# Reading a minibinder interface on an abalone stress protein

The target, universal stress protein YxiE-like isoform X1 from Haliotis (possibly one domain of it): MATAHELHTHENDAVSKGSRIVAVAIDGSTHSAYALDFFIDNIWTPRDYVIMVTVPELDSSIKHTWSEALFKFNKQNLATLMDEQVEKVNKDLHAAREKMRNRNVKGKVRAMFSSNVGHAICHAAEEEKAVFIIMGNRGHSMLRRTVTGSISNYVINHSKIPVMVCRQNH

The starting binder, 64 residues long: SDEEKEKIAEEIAKEILELVKDPKIREIAKMAIEFLREHAEKKGSKERLVYYLSNLKQFLKMIQ

Modelled complex:
């Protein structure tokens, strides 16, 4: 049975000569899941190598819990808080990796740590030499109140390569 | 690599202590950093340590 899950790169597939490298921003939301599905179903080709990029971020909804755990210095609460945040991200990454594996889509997962999520996405895409970035139109809020479109807007305005924002139909 | 992640963790810890101006809060931050290192080591993951410290830094930045 699997041991405790960690934020890490997925088992690396080799990058073939001539691969089209595509960055997909993943945050565990239904929006990023839709973007991944849309890419795989409609755009993907066998020569693609997919870089799944995640930027773990603090959920503002736990600000009070954080304050209680830290300033009362409650070790058990702090450990629980940290572990729950990690497990949430791992669960979402695991689902995305399983989808890619089941669809025989080559690639890897890359975690970036930054206070500026959009910048981290752009930076990761540049480092990996992706030819374009795919993302959902909305992800989980870093600070709930600021979330609507802010990350995708940042990426659109700052990316040096084409950006596709997939809007989920309703 | 583990070595790169340990370097990143050390940088974040230094940034946390530089960020916090209040001596009382700085001492709490020091204790939290040491605890989170211990907890991450128990989990066997340098990635967790980087994530834990990034979250601590982000929280402390939010409340200042």
């Amino acid at each position: 049975m699997a041991t405790a899950h960690e934020l890490h790169t997925h088992e690396n597939d080799a990058v073939s000569k001539g691969s089209r490298i595509v960055a997909v921003a993943i945050d565990g939301s239904t929006h990023s899941a839709y973007a991944l599905d849309f890419f795989i179903d409609n755009i993907w080709t066998p020569r693609d190598y997919v870089i799944m990029v995640t930027v773990p971020e603090l959920d503002s909804s736990i600000k009070h819990t954080w304050s209680e755990a830290l300033f009362k210095f409650n070790k058990q609460n702090l450990a629980t808080l940290m572990d729950e945040q990690v497990e949430k991200v791992n669960k979402d990454l695991h689902a995305a990796r399983e989808k890619m594996r089941n669809r025989n889509v080559k690639g890897k997962v890359r975690a970036m740590f930054s206070s500026n999520v959009g910048h981290a996405i752009c930076h990761a895409a540049e480092e990996e030499k992706a030819v374009f970035i795919i993302m959902g139109n909305r992800g989980h809020s870093m600070l709930r109140r600021t979330v609507t479109g802010s990350i995708s807007n940042y990426v659109i305005n700052h990316s040096k390569i084409p950006v596709m924002v997939c809007r989920q139909n309703h | 690599s583990d070595e790169e992640k340990e370097k990143i963790a050390e940088e974040i810890a230094k940034e946390i202590l530089e960020l916090v101006k209040d001596p009382k809060i700085r001492e709490i931050a020091k204790m939290a950093i040491e605890f989170l290192r211990e907890h991450a080591e128990k989990k066997g993951s340098k990635e967790r340590l980087v994530y834990y410290l990034s979250n601590l830094k982000q929280f402390l930045k939010m409340i200042q």

The binder's second and third helices lay against a helical stretch of the target. That site offered a hydrophobic face (Trp66, Leu70, Phe71, Leu78, Met82, Val86) and an acidic Asp83, bordered by Leu58 in a loop and by Leu7 and Phe113 in strands.

All structures and binding effects here were computed, and none was measured experimentally. Each step applied several swaps to the incumbent, the best binder up to that point, so their individual effects usually remained uncertain.

## Around the target's Asp83 and Val86

Step 1, Ala32→Asp + Tyr51→His, was predicted to be strongly deleterious. Asp32 formed a salt bridge with target Lys75, but the pose shifted. Tyr51 had spanned the target's Leu7, Pro56, Gln85, Val86 and Phe113, whereas His51 reached only Val86 and Val89. A smaller, more polar ring probably suited this largely nonpolar patch poorly.

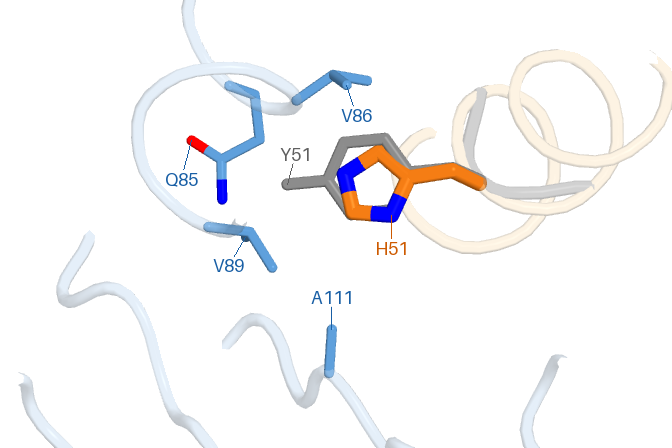
Tyr51→His near target Gln85, Val86 and Val89, with the old binder laid onto the new pose, the old side chain gray, the new one orange and target residues blue. The close-ups each come from a single predicted structure, whose polar contacts are dashed; a bond that most other predictions lack is treated as absent in the text.

In step 2, Arg48→Phe + Asn55→Asp + Phe59→Tyr underperformed badly in silico. No reliable pose emerged, so the new contacts could not be read. The swaps removed Arg48's salt bridge to target Asp83, put a charge where Asn55 had met target Trp66 and Met82, and added a hydroxyl to a closely packed ring.

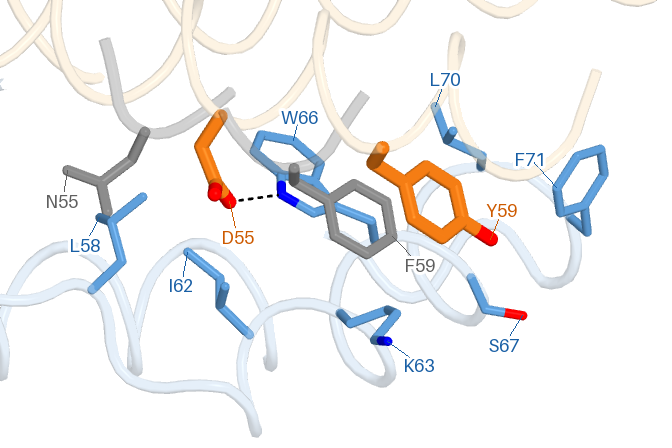
Phe59→Tyr and Asn55→Asp, with target Trp66, Leu70 and Phe71.

Step 3, His39→Tyr + Glu47→Arg, was predicted to boost binding and gave a new incumbent. Tyr39 preserved the histidine's packing on target Ala79 and hydrogen bond to Asp83. Arg47 rested on target His5, where the glutamate had hardly engaged anything. Binder Arg48 and Tyr52 lost their polar links to Asp83, so the contacts only partly explained the gain.

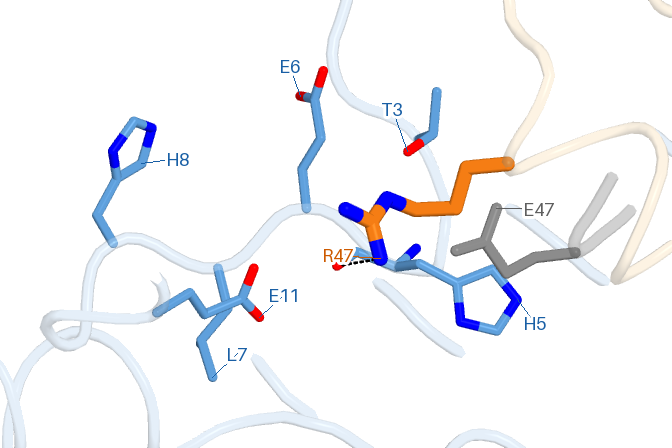
Glu47→Arg beside target His5, Leu7 and His8.

With Leu19→Val + Tyr51→Ile + Asn55→Phe in step 4, the modelled interface improved, and all three swaps were carried forward. Position 19 had no stable target contact either way. Ile51 kept the tyrosine's hold on target Val86 and Val89 and added Phe113. Asn55 had touched target Trp66 and Phe113, while Phe55 spread across Glu57, Leu58, Trp66, Gln85 and Val89, plausibly burying more nonpolar surface. Binder Arg47 also gained a hydrogen bond to target Asn90.

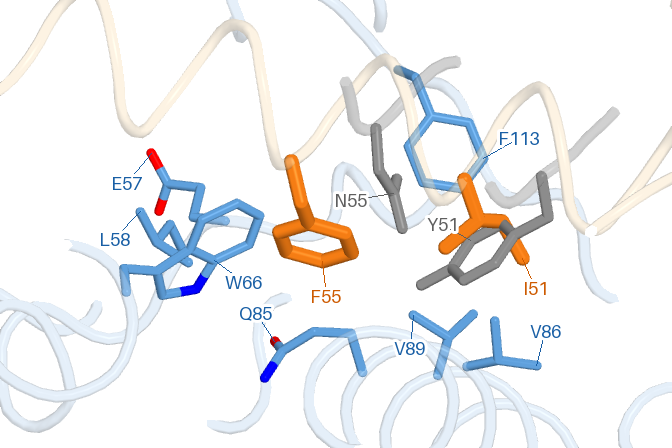
Asn55→Phe and Tyr51→Ile among target Leu58, Trp66, Val86 and Val89.

## The helical face from Trp66 to Asp83

Step 5, Tyr39→Lys + Phe59→Ala, was predicted to be neutral, and the incumbent stayed. Lys39 replaced a hydrogen bond to target Asp83 with a salt bridge. Phe59 had covered the target's Leu58, Lys63, Trp66, Ser67, Leu70 and Phe71, yet Ala59 touched only Trp66. The salt bridge and fresh packing by neighbouring binder residues may have offset that loss.

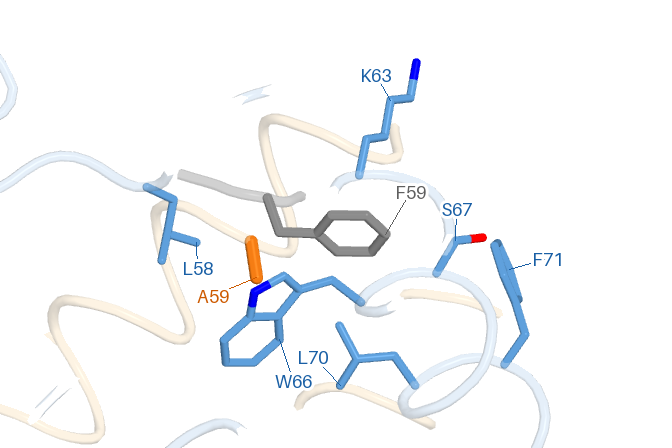
Phe59→Ala, with target Lys63, Trp66, Leu70 and Phe71.

The modelled interface deteriorated sharply in step 6, with Ala32→Gln + Arg48→Ala + Phe59→Tyr. Gln32 and Tyr59 hydrogen-bonded to the target backbone at Leu70 and Ser67, respectively. However, Ala48 gave up the arginine's contacts with target Asp83 and Val86, and binder Ile28 and Leu60 came off target Leu70. New hydrogen bonds, which must displace water, apparently could not compensate.

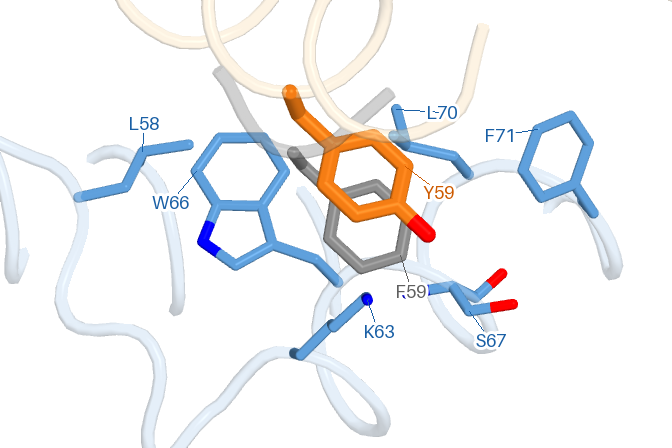
Phe59→Tyr near target Ser67, Leu70 and Phe71.

Step 7, Leu36→Met + Tyr39→Val + Leu56→Tyr, was predicted to diminish binding greatly. Met36 still met target Met82, but Val39, short and unable to hydrogen-bond through its side chain, left Ala79 and Asp83 for Met82. Tyr56 retained target Leu70 but not Trp66, and its bulk may have unsettled binder Phe59, which lost target Lys63 and Phe71.

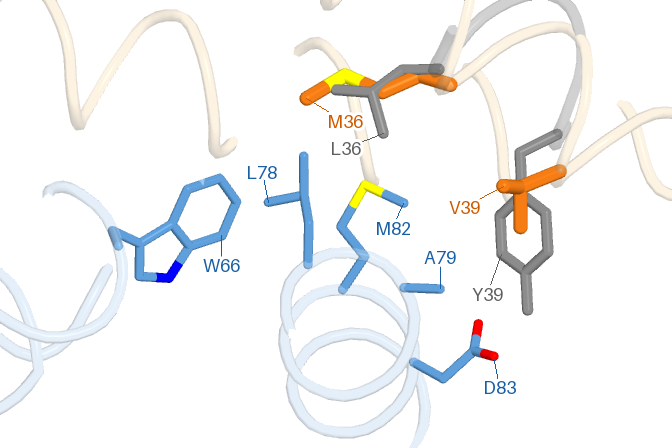
Tyr39→Val and Leu36→Met facing target Ala79, Met82 and Asp83.

## The target's strands and the Leu58 loop

In step 8, Ile25→Thr + Ser54→Ala + Lys57→Tyr outperformed the incumbent in silico and replaced it. Thr25 and Ala54 kept their predecessors' contacts with target Phe71 and Phe113, respectively, while Tyr57 settled on Ser115, which the lysine had only grazed. Alanine favors helices and may have suited the aromatic neighbour better than serine. Binder Lys43 and Tyr52 also recovered their polar links to target Asp83.

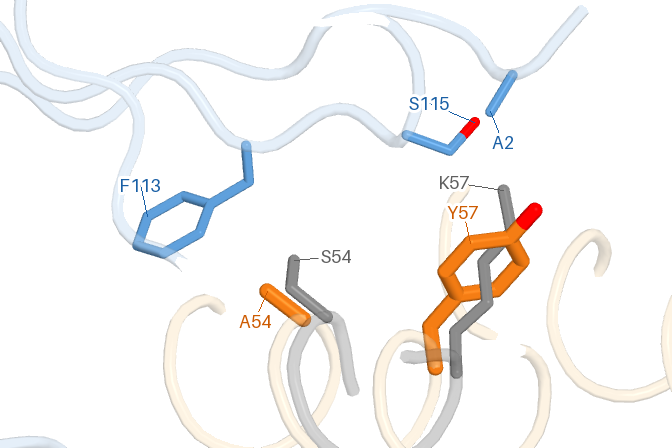
Ser54→Ala and Lys57→Tyr beside target Phe113 and Ser115.

Arg48→Tyr + Phe55→Tyr, step 9, was predicted to be deleterious. Tyr48 still packed on target Val86 but could not form the salt bridge to Asp83, and Tyr55 exchanged Val89 for Phe113. Binder Glu11, Ile12 and Glu15, in the first helix, also lost touch with target His5.

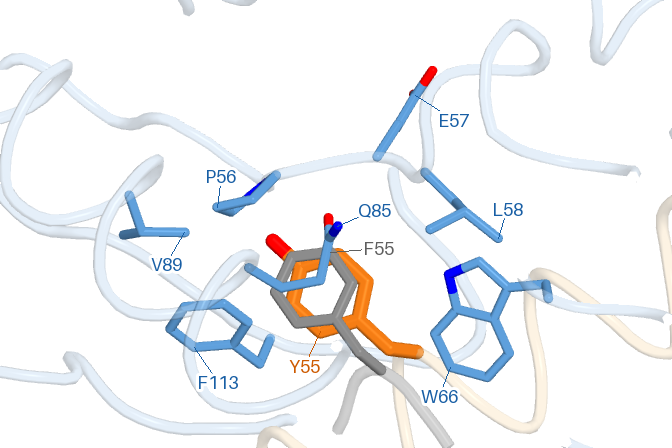
Phe55→Tyr among target Trp66, Val89 and Phe113.

Step 10, Glu15→Arg + Ala54→Ser + Met62→Ile, underperformed in silico. Arg15 forfeited the hydrogen bond to target His5, while Ser54 stayed on Phe113. Met62 had reached target Leu58, Ser60 and Lys63, but Ile62 met only Lys63, suggesting that a long, unbranched chain fitted this loop better.

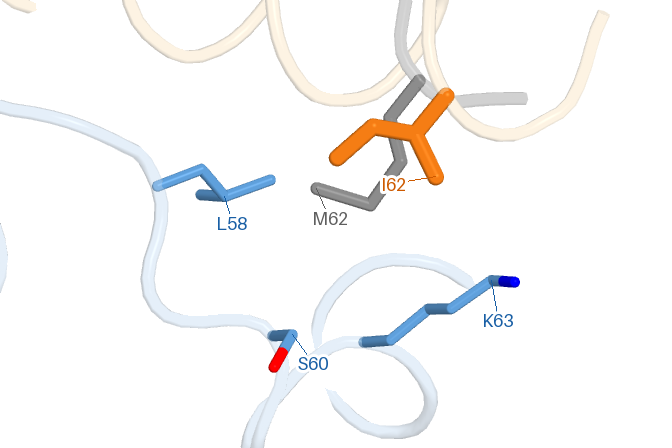
Met62→Ile near target Leu58, Ser60 and Lys63.

Step 11, Lys43→Leu + Ile51→Leu + Met62→Leu, was predicted to diminish binding. Leu43 dropped the salt bridge to target Asp83, Leu51 kept Leu7 and Val86 but lost Val89, and Leu62 retained only Lys63, as isoleucine had. Even similar hydrophobic side chains differed in what they could reach.

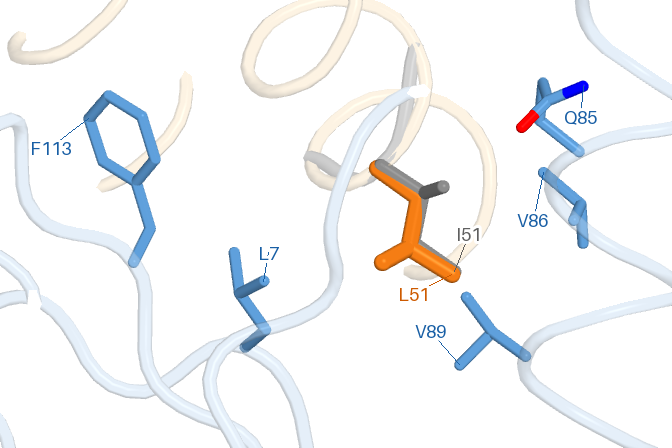
Ile51→Leu against target Leu7, Val86 and Val89.

Ala32→Trp + Tyr52→Phe + Phe55→Met, step 12, was predicted to be highly deleterious. Phe52 lacked the hydroxyl that had bonded to target Asp83, and Met55 lost Val89 while gaining Met82 and Phe113. Trp32 made extensive contact where alanine had made little, but binder Phe35 came off target Leu78, perhaps crowded by the new ring.

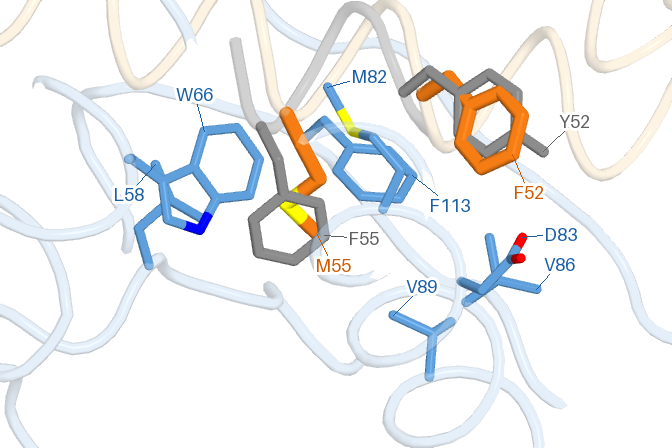
Phe55→Met and Tyr52→Phe, with target Trp66, Asp83 and Val89.

## The patch at the target's Leu78 and Ala79

In step 13, Glu15→Asp + Phe35→Met + Tyr39→Trp underperformed by a wide margin in silico. Asp15 switched its hydrogen bond from target His5 to Ser115. Phe35 had covered target Lys75, Leu78 and Ala79, whereas Met35 lay on Phe73 and Lys75. Trp39 kept Ala79 but no longer engaged Asp83.

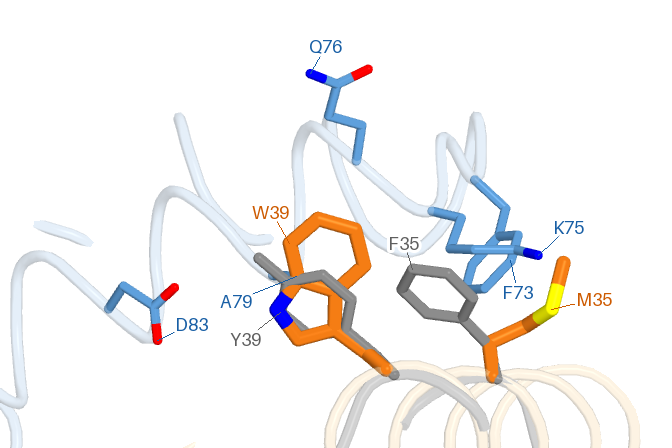
Phe35→Met and Tyr39→Trp near target Lys75, Ala79 and Asp83, with the old binder laid onto the new pose.

Step 14 brought Phe35→Leu + Leu56→Val + Ile63→Trp, and the modelled interface deteriorated severely. Leu35 likewise abandoned target Leu78 and Ala79 for Phe73, and Val56 traded Leu70 for Trp66. Trp63 added target Ser67 to the existing Phe71 contact, apparently too little to make up the difference.

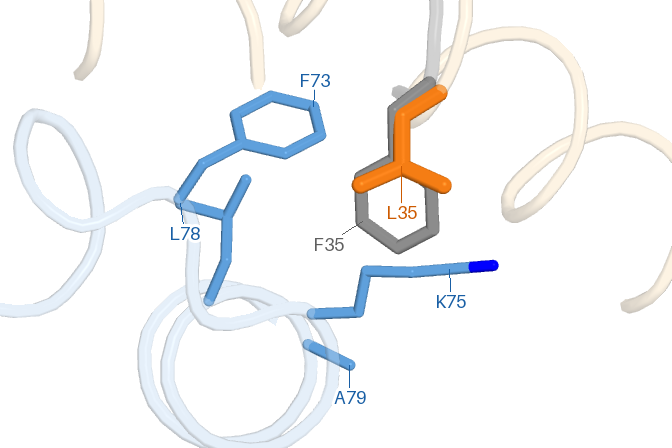
Phe35→Leu among target Phe73, Lys75, Leu78 and Ala79.

Lys5→Gln + Phe35→Met, step 15, was predicted to be deleterious. Position 5 scarcely met the target before or after, so this came close to testing position 35 alone. Met35 held target Lys75 and Ala79 but again missed Leu78, and binder Phe59 lost target Phe71. The broad phenylalanine ring probably bridged this patch better than either aliphatic replacement.

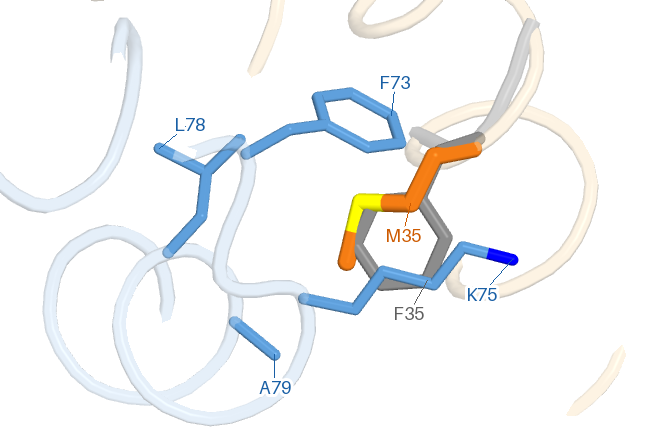
Phe35→Met beside target Lys75, Leu78 and Ala79.

## Between the target's Trp66 and Val89

Step 16, Arg47→Gln + Phe55→Leu + Leu56→Gly, was predicted to diminish binding. Gln47 lost the hydrogen bond to target Asn90, and Leu55 gained Met82 and Phe113 but released Val89. Gly56 gave up the packing on target Leu70 and may also have loosened the binder's third helix.

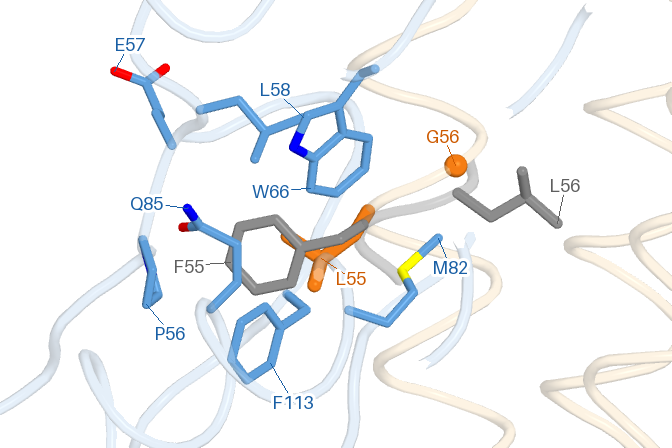
Phe55→Leu and Leu56→Gly near target Trp66, Met82 and Phe113.

In step 17, Ile8→Thr + Met31→Val + Phe55→Gln underperformed in silico. Thr8 and Val31 preserved the contacts with target His5 and Phe73, respectively. Gln55 kept Trp66 and Gln85 but lost Leu58 and Val89, making this polar replacement a plausible cause.

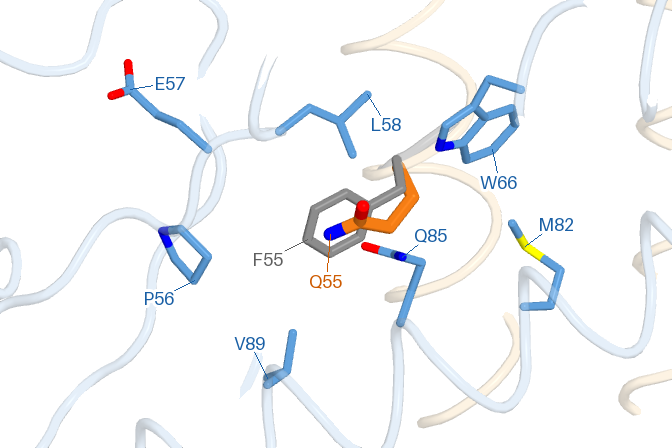
Phe55→Gln, with target Leu58, Trp66, Gln85 and Val89.

## What the target asked of a binder

The best design overall came from step 8 and combined the swaps of steps 3, 4 and 8. It far outperformed the starting binder in silico, and its interface was predicted with confidence.

Its sequence: SDEEKEKIAEEIAKEILEVVKDPKTREIAKMAIEFLREYAEKKGSKRRLVIYLAFLYQFLKMIQ

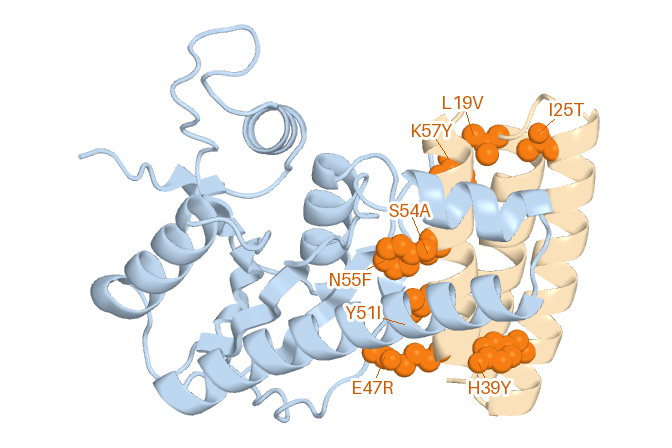
The whole final complex, with the target pale blue, the binder pale orange and side chains that differ from the start as orange spheres.

The predictions favored phenylalanine at binder positions 35 and 55. Phe35 covered the target's Lys75, Leu78 and Ala79, while Phe55 linked Leu58 and Trp66 to Val89, which tyrosine, methionine, leucine and glutamine all missed. Well-fitted nonpolar side chains completed the surface: Ile51 on the target's valines, Ala54 on Phe113, Leu56 on Leu70 and Met62 along the Leu58 loop. Binder Phe59 packed widely, although alanine there was tolerated alongside Lys39.

Around target Asp83, the predictions favored hydrogen-bond donors and positive charge, supplied by binder Tyr39, Lys43, Arg48 and Tyr52. At the edges, binder Glu15, Arg47 and Tyr57 met target His5, Asn90 and Ser115, respectively.

The changes to avoid, judging from predictions of combined swaps, were enlarging binder Ala32, putting tyrosine at 59, replacing Phe35, Phe55 or Leu56, branching the side chain at 62, and removing the polar groups that faced target Asp83.